# Side-chain recognition in an antibody Fv designed against preY

The target is the eukaryotic protein preY, mitochondrial.

Target sequence: MVKGGGLMKQVVFNKSLLQYLACPLSKEPLRYCEKSQELVSDAIGVAYPIIDGIPCLKPMRGRIIDSSKAEPSSAK

Starting Fv, numbered sequentially along each chain: VH: QVQLQQSGAELVRPGTSVKVSCKASGYDFAASRMEWIKQRPGQGLEWIGVILAVLDKINYNEKFRVKATLTADKSSSTAYMQLSSLTSDDSAVYFCARYPFDYWGQGTLVTVSA VL: DIVMTQAAPSVPVTPGESVSISCRSSKSLQYDNGPAYLFWFLQRPGQSPQVLIYRTYNRFSGVPDRFSGSGSGTAFTLRISRVEAEDVGVYYCMQGDEGPRTFGSGTRLEIK

Predicted structure:
Amino acid sequence: MVKGGGLMKQVVFNKSLLQYLACPLSKEPLRYCEKSQELVSDAIGVAYPIIDGIPCLKPMRGRIIDSSKAEPSSAK
Amino acid sequence: QVQLQQSGAELVRPGTSVKVSCKASGYDFAASRMEWIKQRPGQGLEWIGVILAVLDKINYNEKFRVKATLTADKSSSTAYMQLSSLTSDDSAVYFCARYPFDYWGQGTLVTVSA
Amino acid sequence: DIVMTQAAPSVPVTPGESVSISCRSSKSLQYDNGPAYLFWFLQRPGQSPQVLIYRTYNRFSGVPDRFSGSGSGTAFTLRISRVEAEDVGVYYCMQGDEGPRTFGSGTRLEIK
Repeated sequence: MVKGGGLMKQVVFNKSLLQYLACPLSKEPLRYCEKSQELVSDAIGVAYPIIDGIPCLKPMRGRIIDSSKAEPSSAK
Repeated sequence: QVQLQQSGAELVRPGTSVKVSCKASGYDFAASRMEWIKQRPGQGLEWIGVILAVLDKINYNEKFRVKATLTADKSSSTAYMQLSSLTSDDSAVYFCARYPFDYWGQGTLVTVSA
Repeated sequence: DIVMTQAAPSVPVTPGESVSISCRSSKSLQYDNGPAYLFWFLQRPGQSPQVLIYRTYNRFSGVPDRFSGSGSGTAFTLRISRVEAEDVGVYYCMQGDEGPRTFGSGTRLEIK
């Protein structure tokens, strides 16, 4: 019943989709950052998460790139 | 033609507050970030923080987290930085700059004198 | 915080010669797989800083091609060929890979 070895641990973002995507704020092209699993707007220095291979391009999901990583909620 | 026009020089006493303005024109202020930088006389540059105006998202340099408060008024395309509890260490020129630092304000000299 | 070190506080140069200005980070700059978010600025006397280079080696519009940036990891260089009198000022590096953004202490370019 159980087939051993579900080793595939990640769903990979399809980079060919970049040509159809734009930053919801700047409207400029996005760049894929595989290391952080984000789409980056270099025009305004904002990154959007990719979760399970799916870009989350709502403006509110934008992260200012030079943010500290850790804190769960507080902006100040 | 992008322009960032800062408010004029301030001469203030210790323990007070000051608010520096930075009025933007020539681009979409709301969908952009504004950076604030401190320069003390004869010294280098220190990054204070950044505000993304449309979302009021703010990242502070921890060194300035208590000293500085960043705000933005999208309707007037103006960013503000308030400095509180002023001491002589706060005497500096303060710049606003839009990301990616291609345009800077002219600087606002703040002098804290007893 | 990442400390940015510019070891030379000043660099003298004769007009027409080339010069390199060095900048080192206390930690490898590797936010992503691309070039570091390493900027170079020039501040001429009495003026606001002016960006020259972004993302390590890209010149901003209007910056002469005699300015070039290079480097990776912890070591970065701004090269200025055929130095002119208008190049006088203080050069700062800045990293944007990790918050807070941090500047080097500056290197003053002195003609003659």

All structures and binding outcomes described here come from computation, not measurement.

## Mutant 1

Light-chain Tyr37Phe, in CDR-L1, leaves predicted affinity about level with the starting design, which remains the template for further changes. The tyrosine hydrogen-bonds to target Arg31 and Asp42, whereas phenylalanine, lacking the hydroxyl, only grazes Arg31. Those bonds appear to add little net benefit.

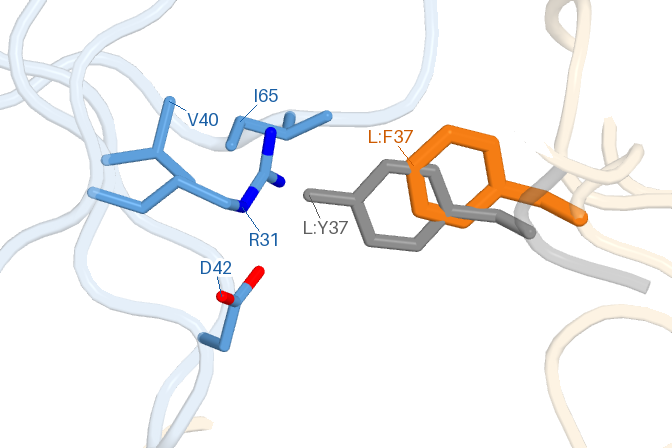
Light-chain Tyr37Phe near target Arg31 and Asp42, with the old side chain gray, the new one orange and target residues blue. Only one of the repeated predictions is pictured each time, with dashes for its possible hydrogen bonds; the text follows the consensus of the predictions, so the two can differ.

## Mutant 2

With heavy-chain Leu52Gly, in CDR-H2, predicted affinity falls sharply. Leucine rests against target Ile64, and without it the complex cannot be modelled reliably. Glycine probably removes useful hydrophobic contact and may also loosen the loop.

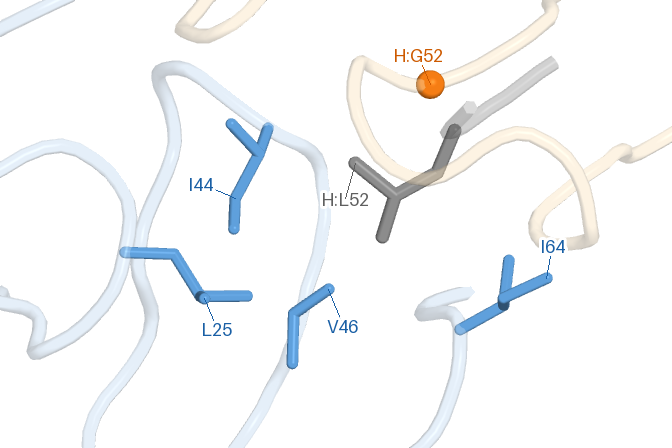
Heavy-chain Leu52Gly with target Leu25, Ile44, Val46 and Ile64.

## Mutant 3

Heavy-chain Lys57Tyr with light-chain Gly34Asp ranks lower. The lysine hydrogen-bonds to the target backbone at Met60 and Gly62, while the glycine has no lasting contact. The mutant's placement is uncertain, and neither change can be blamed individually.

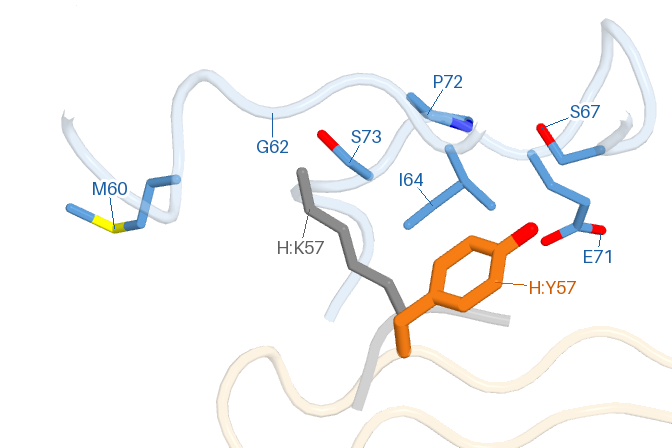
Heavy-chain Lys57Tyr near target Met60, Gly62 and Ile64.

## Mutant 4

Combining light-chain Tyr31Val and Gly96Asp is predicted to weaken binding. The tyrosine hydrogen-bonds to target Glu38 and Arg63 and lies against Ile65, a polar reach that valine lacks. The new aspartate might also be repelled by nearby target Asp66. No dependable pose emerges to test either explanation.

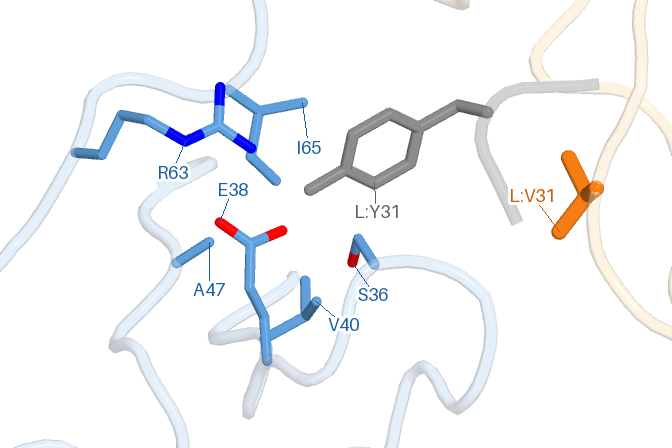
Light-chain Tyr31Val, overlaid on the template's pose, with target Glu38, Arg63 and Ile65.

## Mutant 5

Heavy-chain Val54Ile ranks about the same as the template. Both branched, nonpolar side chains meet target Leu25, and the extra carbon brings no evident advantage.

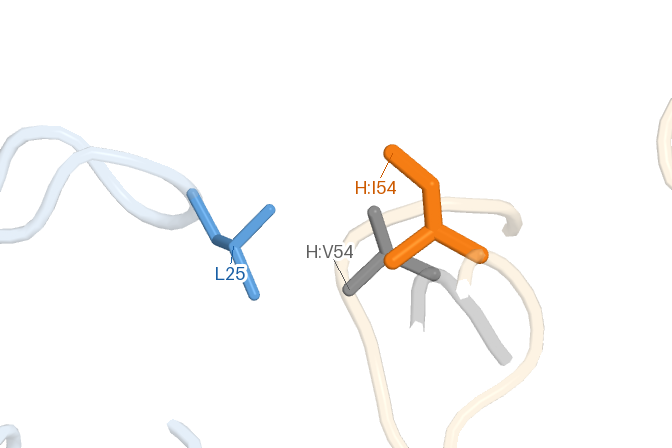
Heavy-chain Val54Ile beside target Leu25, with the template overlaid on the mutant's pose.

## Mutant 6

Predicted affinity falls steeply with heavy-chain Leu52Pro and Tyr99Leu, and the binding mode becomes uncertain. In the template, Leu52 touches target Ile64, and Tyr99 in CDR-H3 covers target Ala43, Ile44 and Gly45. Proline may distort CDR-H2, and leucine lacks a ring's broad face; either could be responsible.

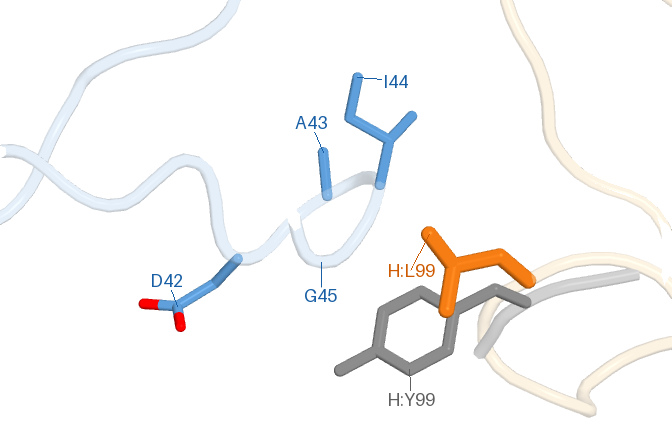
Heavy-chain Tyr99Leu, overlaid on the template's pose, with target Ala43, Ile44 and Gly45.

## Mutant 7

Heavy-chain Leu52Phe with light-chain Asn33Asp and Gly34Asp ranks lower. No trustworthy pose results. Phenylalanine may fit poorly where leucine meets target Ile64, but the light-chain changes also add two negative charges at positions that had little contact, so the cause is unresolved.

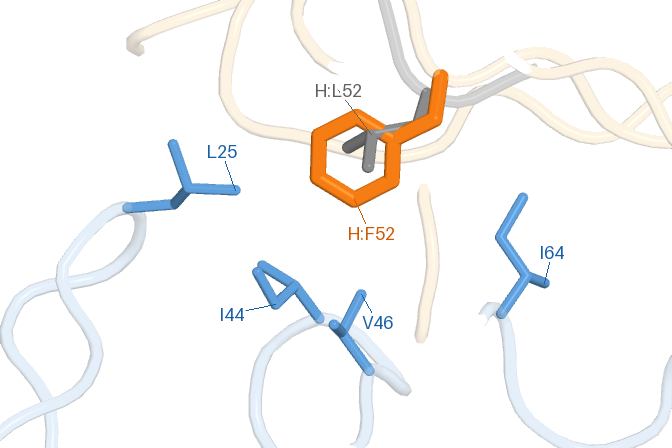
Heavy-chain Leu52Phe among target Leu25, Ile44, Val46 and Ile64.

## Mutant 8

Heavy-chain Asn59Ser makes little difference to predicted affinity. The shorter serine gives up asparagine's hydrogen bond and packing with target Ser67. Heavy-chain Arg33 also loses its salt bridge to target Asp66, while heavy-chain Glu35 no longer sits close to that like charge. These effects may offset one another.

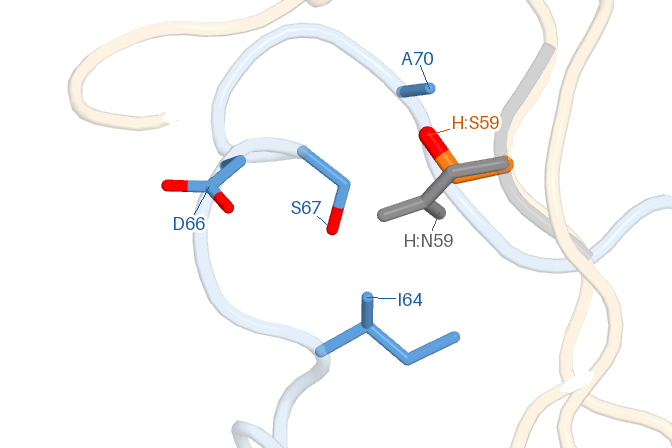
Heavy-chain Asn59Ser near target Asp66 and Ser67.

## Mutant 9

Together, light-chain Asp32Ser, Asp97Thr and Arg101Leu are predicted to strengthen binding, and this mutant becomes the template. Ser32 keeps contact with target Cys33 but forfeits the salt bridge to Arg31. In CDR-L3, Thr97 brushes target Ile65 and Asp66, and Leu101 lies against Asp66 without arginine's salt bridge.

Heavy-chain Glu35 also ceases to crowd target Asp66. Less repulsion, or a smaller cost of stripping water from charged groups, could outweigh the lost bridges, though no single change can be credited.

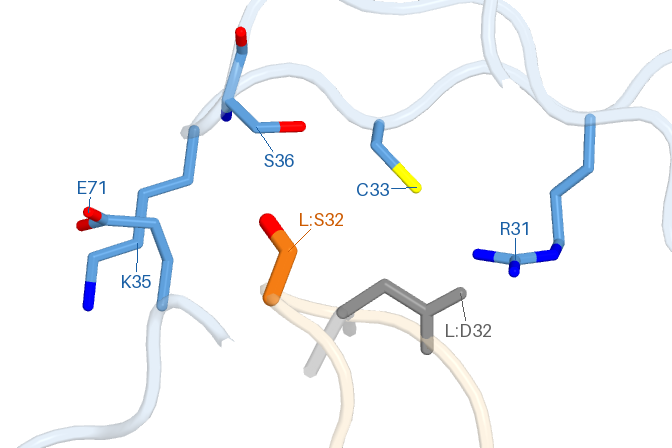
Light-chain Asp32Ser near target Arg31, Cys33 and Ser36.

## Mutant 10

Heavy-chain Leu55Ile with light-chain Ser32Tyr and Tyr37Phe holds predicted affinity roughly steady. Ile55 preserves packing with target Pro59 and Met60, and Tyr32 extends from target Cys33 to Lys35 and Ser36. Phe37 retains target Ile65 but again sheds its hydrogen bonds. The added contact yields no net gain.

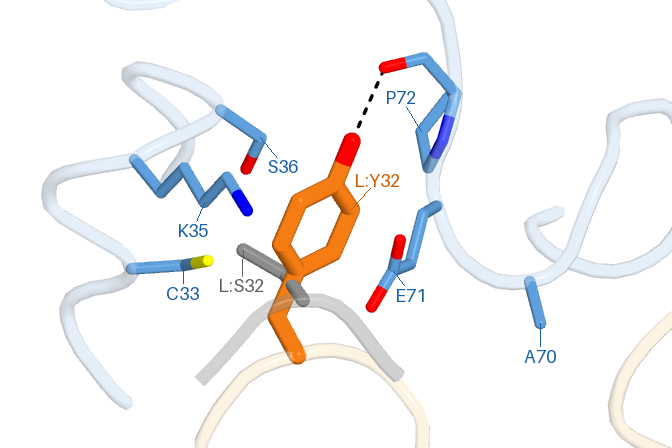
Light-chain Ser32Tyr with target Cys33, Lys35 and Ser36.

## Mutant 11

Heavy-chain Arg33Lys with light-chain Tyr31Trp and Thr97Asn ranks alongside the template. Lys33 keeps the hydrogen bond to the target's Gly45 backbone and adds one at Ile65, but loses the Asp66 salt bridge. Trp31 leaves tyrosine's partners for target Arg31 and Lys69, and Asn97 makes a backbone hydrogen bond with that lysine. The Fv sits differently, so these changes may not be neutral in the template's pose.

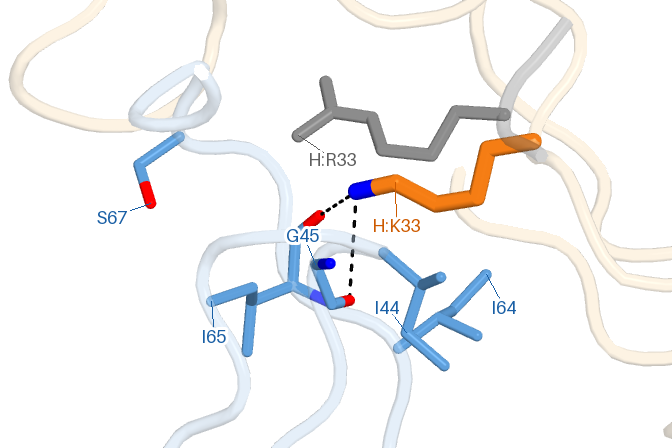
Heavy-chain Arg33Lys near target Gly45 and Ile65, with the template overlaid on the mutant's pose.

## Mutant 12

Predicted affinity barely moves with light-chain Ser32Lys. Lysine keeps target Cys33 and reaches Ser36, while light-chain Tyr31 and Tyr37 lose hydrogen bonds to target Glu38 and Arg31, respectively. Position 32 seems to accept varied side chains.

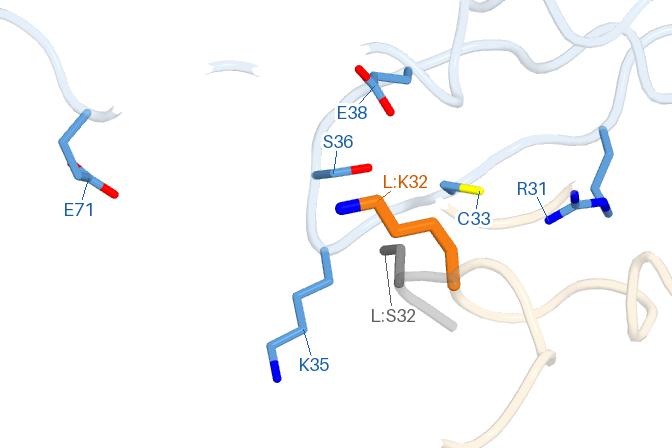
Light-chain Ser32Lys near target Cys33, Ser36 and Glu38.

## Mutant 13

With light-chain Asn33Asp alone, predicted affinity rises, making this the new template. Asparagine only skims target Glu34. Aspartate settles against Cys33, Glu34 and Lys35 and hydrogen-bonds to the backbone of the last two, where a short target helix begins. A carboxylate suits the exposed NH groups at a helix's start, which plausibly outweighs repulsion from Glu34. The same change in mutant 7 was probably masked by its companions.

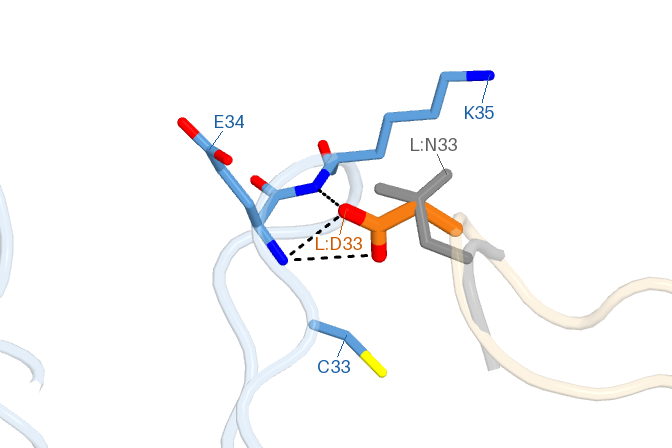
Light-chain Asn33Asp with target Cys33, Glu34 and Lys35.

## Mutant 14

Heavy-chain Val50Ala and Pro100Gly with light-chain Asp33Asn rank far lower. The model no longer places the Fv with confidence. The reversal removes the carboxylate from the target helix, alanine shortens a contact with target Ile64, and glycine may loosen CDR-H3 near target Ala43. Their shares cannot be separated.

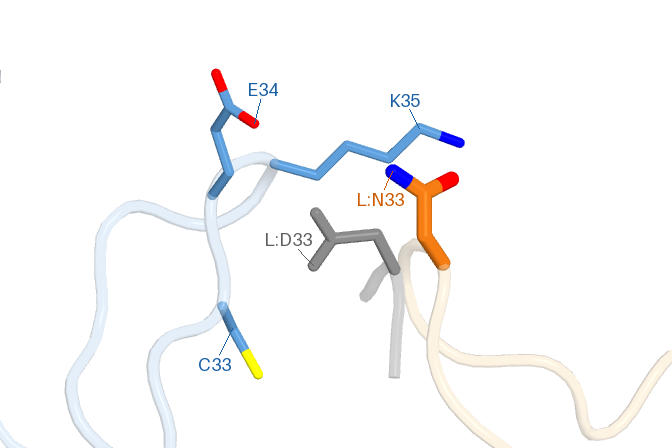
Light-chain Asp33Asn, overlaid on the template's pose, with target Cys33, Glu34 and Lys35.

## Mutant 15

The heavy-chain pair Val54Ala and Lys57Tyr is predicted to strengthen binding and is carried into the template. Tyr57 exchanges lysine's backbone hydrogen bonds at target Met60 and Gly62 for packing against Ile64. The smaller Ala54 largely withdraws from target Leu25, which heavy-chain Leu55 now contacts.

Better hydrophobic fit is a reasonable inference, but it belongs to the pair. Lys57Tyr also appeared in the lower-ranking mutant 3, with a different partner and template.

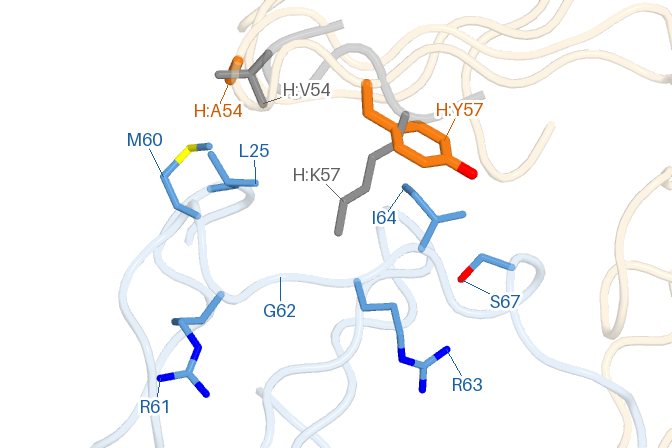
Heavy-chain Lys57Tyr and Val54Ala with target Leu25, Met60, Gly62 and Ile64.

## Mutant 16

Heavy-chain Tyr99Trp leaves predicted affinity essentially unchanged, and the template keeps tyrosine. Tryptophan still covers target Ile44 and Gly45, trading Ala43 for Ile65 and a hydrogen bond to the Asp42 backbone. Either aromatic ring appears to serve.

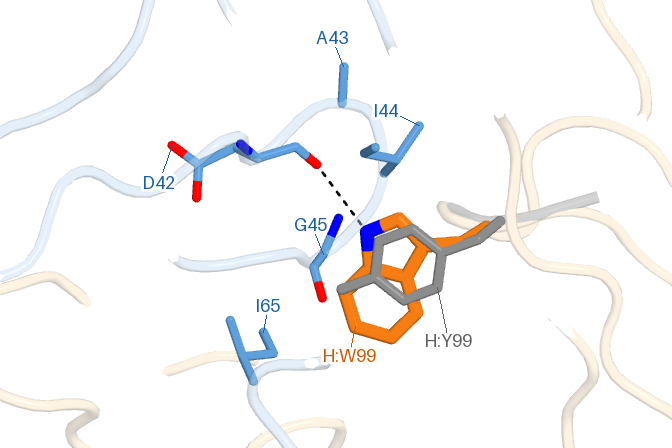
Heavy-chain Tyr99Trp with target Asp42, Ile44, Gly45 and Ile65.

## Mutant 17

Heavy-chain Leu55Tyr with light-chain Thr97Ala is predicted to weaken binding greatly. Tyr55 retains target Leu25 and Pro59, loses Met60, and gains packing and a hydrogen bond with Tyr48. Ala97, like threonine, makes only glancing contact near target Ile65 and Asp66. The contacts do not explain so large a fall.

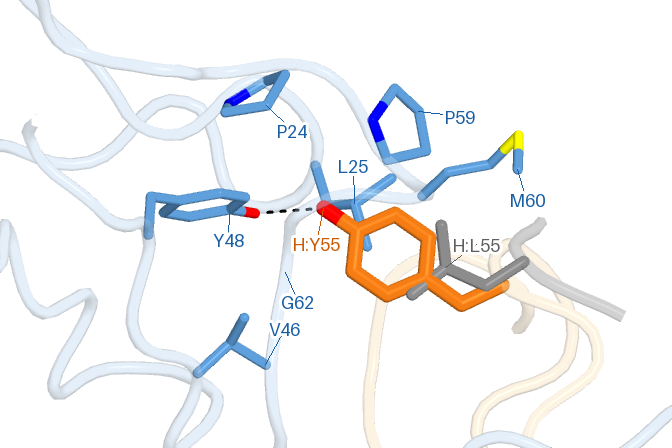
Heavy-chain Leu55Tyr among target Leu25, Tyr48, Pro59 and Met60.

## Mutant 18

Heavy-chain Tyr99Thr ranks far below the template. Threonine is probably too small to cover target Ala43, Ile44 and Gly45 as tyrosine does, and no reliable pose is found. Together with mutants 6 and 16, this suggests that the site needs a broad aromatic face.

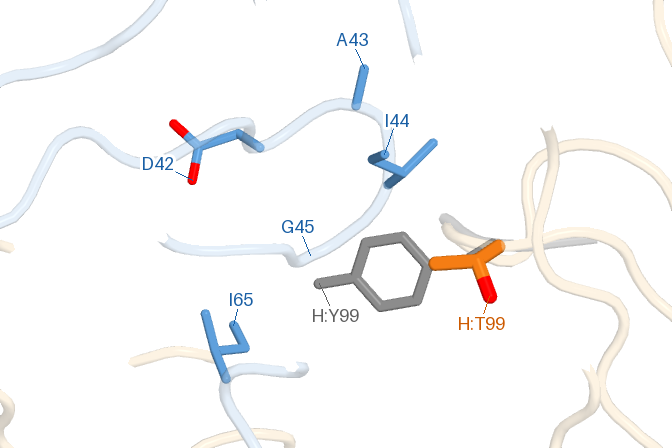
Heavy-chain Tyr99Thr, overlaid on the template's pose, with target Ala43, Ile44 and Gly45.

## The resulting design

Mutant 15 ranks highest overall, far above the start, with a confidently modelled interface. It carries heavy-chain Val54Ala and Lys57Tyr and light-chain Asp32Ser, Asn33Asp, Asp97Thr and Arg101Leu.

Final sequence: VH: QVQLQQSGAELVRPGTSVKVSCKASGYDFAASRMEWIKQRPGQGLEWIGVILAALDYINYNEKFRVKATLTADKSSSTAYMQLSSLTSDDSAVYFCARYPFDYWGQGTLVTVSA VL: DIVMTQAAPSVPVTPGESVSISCRSSKSLQYSDGPAYLFWFLQRPGQSPQVLIYRTYNRFSGVPDRFSGSGSGTAFTLRISRVEAEDVGVYYCMQGTEGPLTFGSGTRLEIK

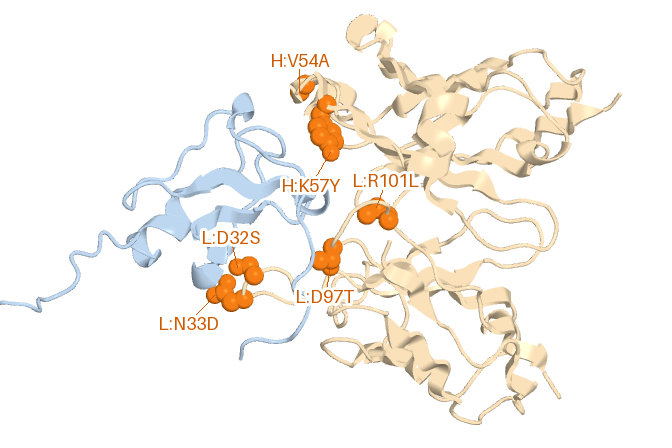
The final complex, with the target pale blue, the Fv pale orange and side chains that differ from the start as orange spheres.

## What preY asks of a binder

The predictions favor a heavy chain that covers the target's nonpolar loops: an aromatic residue at 99 over target Ala43 to Gly45, leucine at 52, and an aliphatic residue at 55 against target Pro59 and Met60. Tyr57 against target Ile64 is favored in company with Ala54. Heavy-chain Arg33 adds a hydrogen bond to the target's Gly45 backbone and a salt bridge to Asp66.

On the light chain, the best-isolated predicted gain is Asp33, which engages the target backbone at Glu34 and Lys35. Tyr31 links target Glu38, Arg63 and Ile65, and uncharged Ser32, Thr97 and Leu101 are favored as a group. Position 32 and the Tyr37 hydroxyl allow latitude.

The predictions argue against glycine at heavy-chain 52 and a small residue at heavy-chain 99. Heavy-chain Tyr55 and light-chain Val31 and Asp34 are suspect, though tested only in combinations. Extra hydrogen bonds and salt bridges do not reliably raise predicted affinity; how well each side chain fits its site appears to matter more.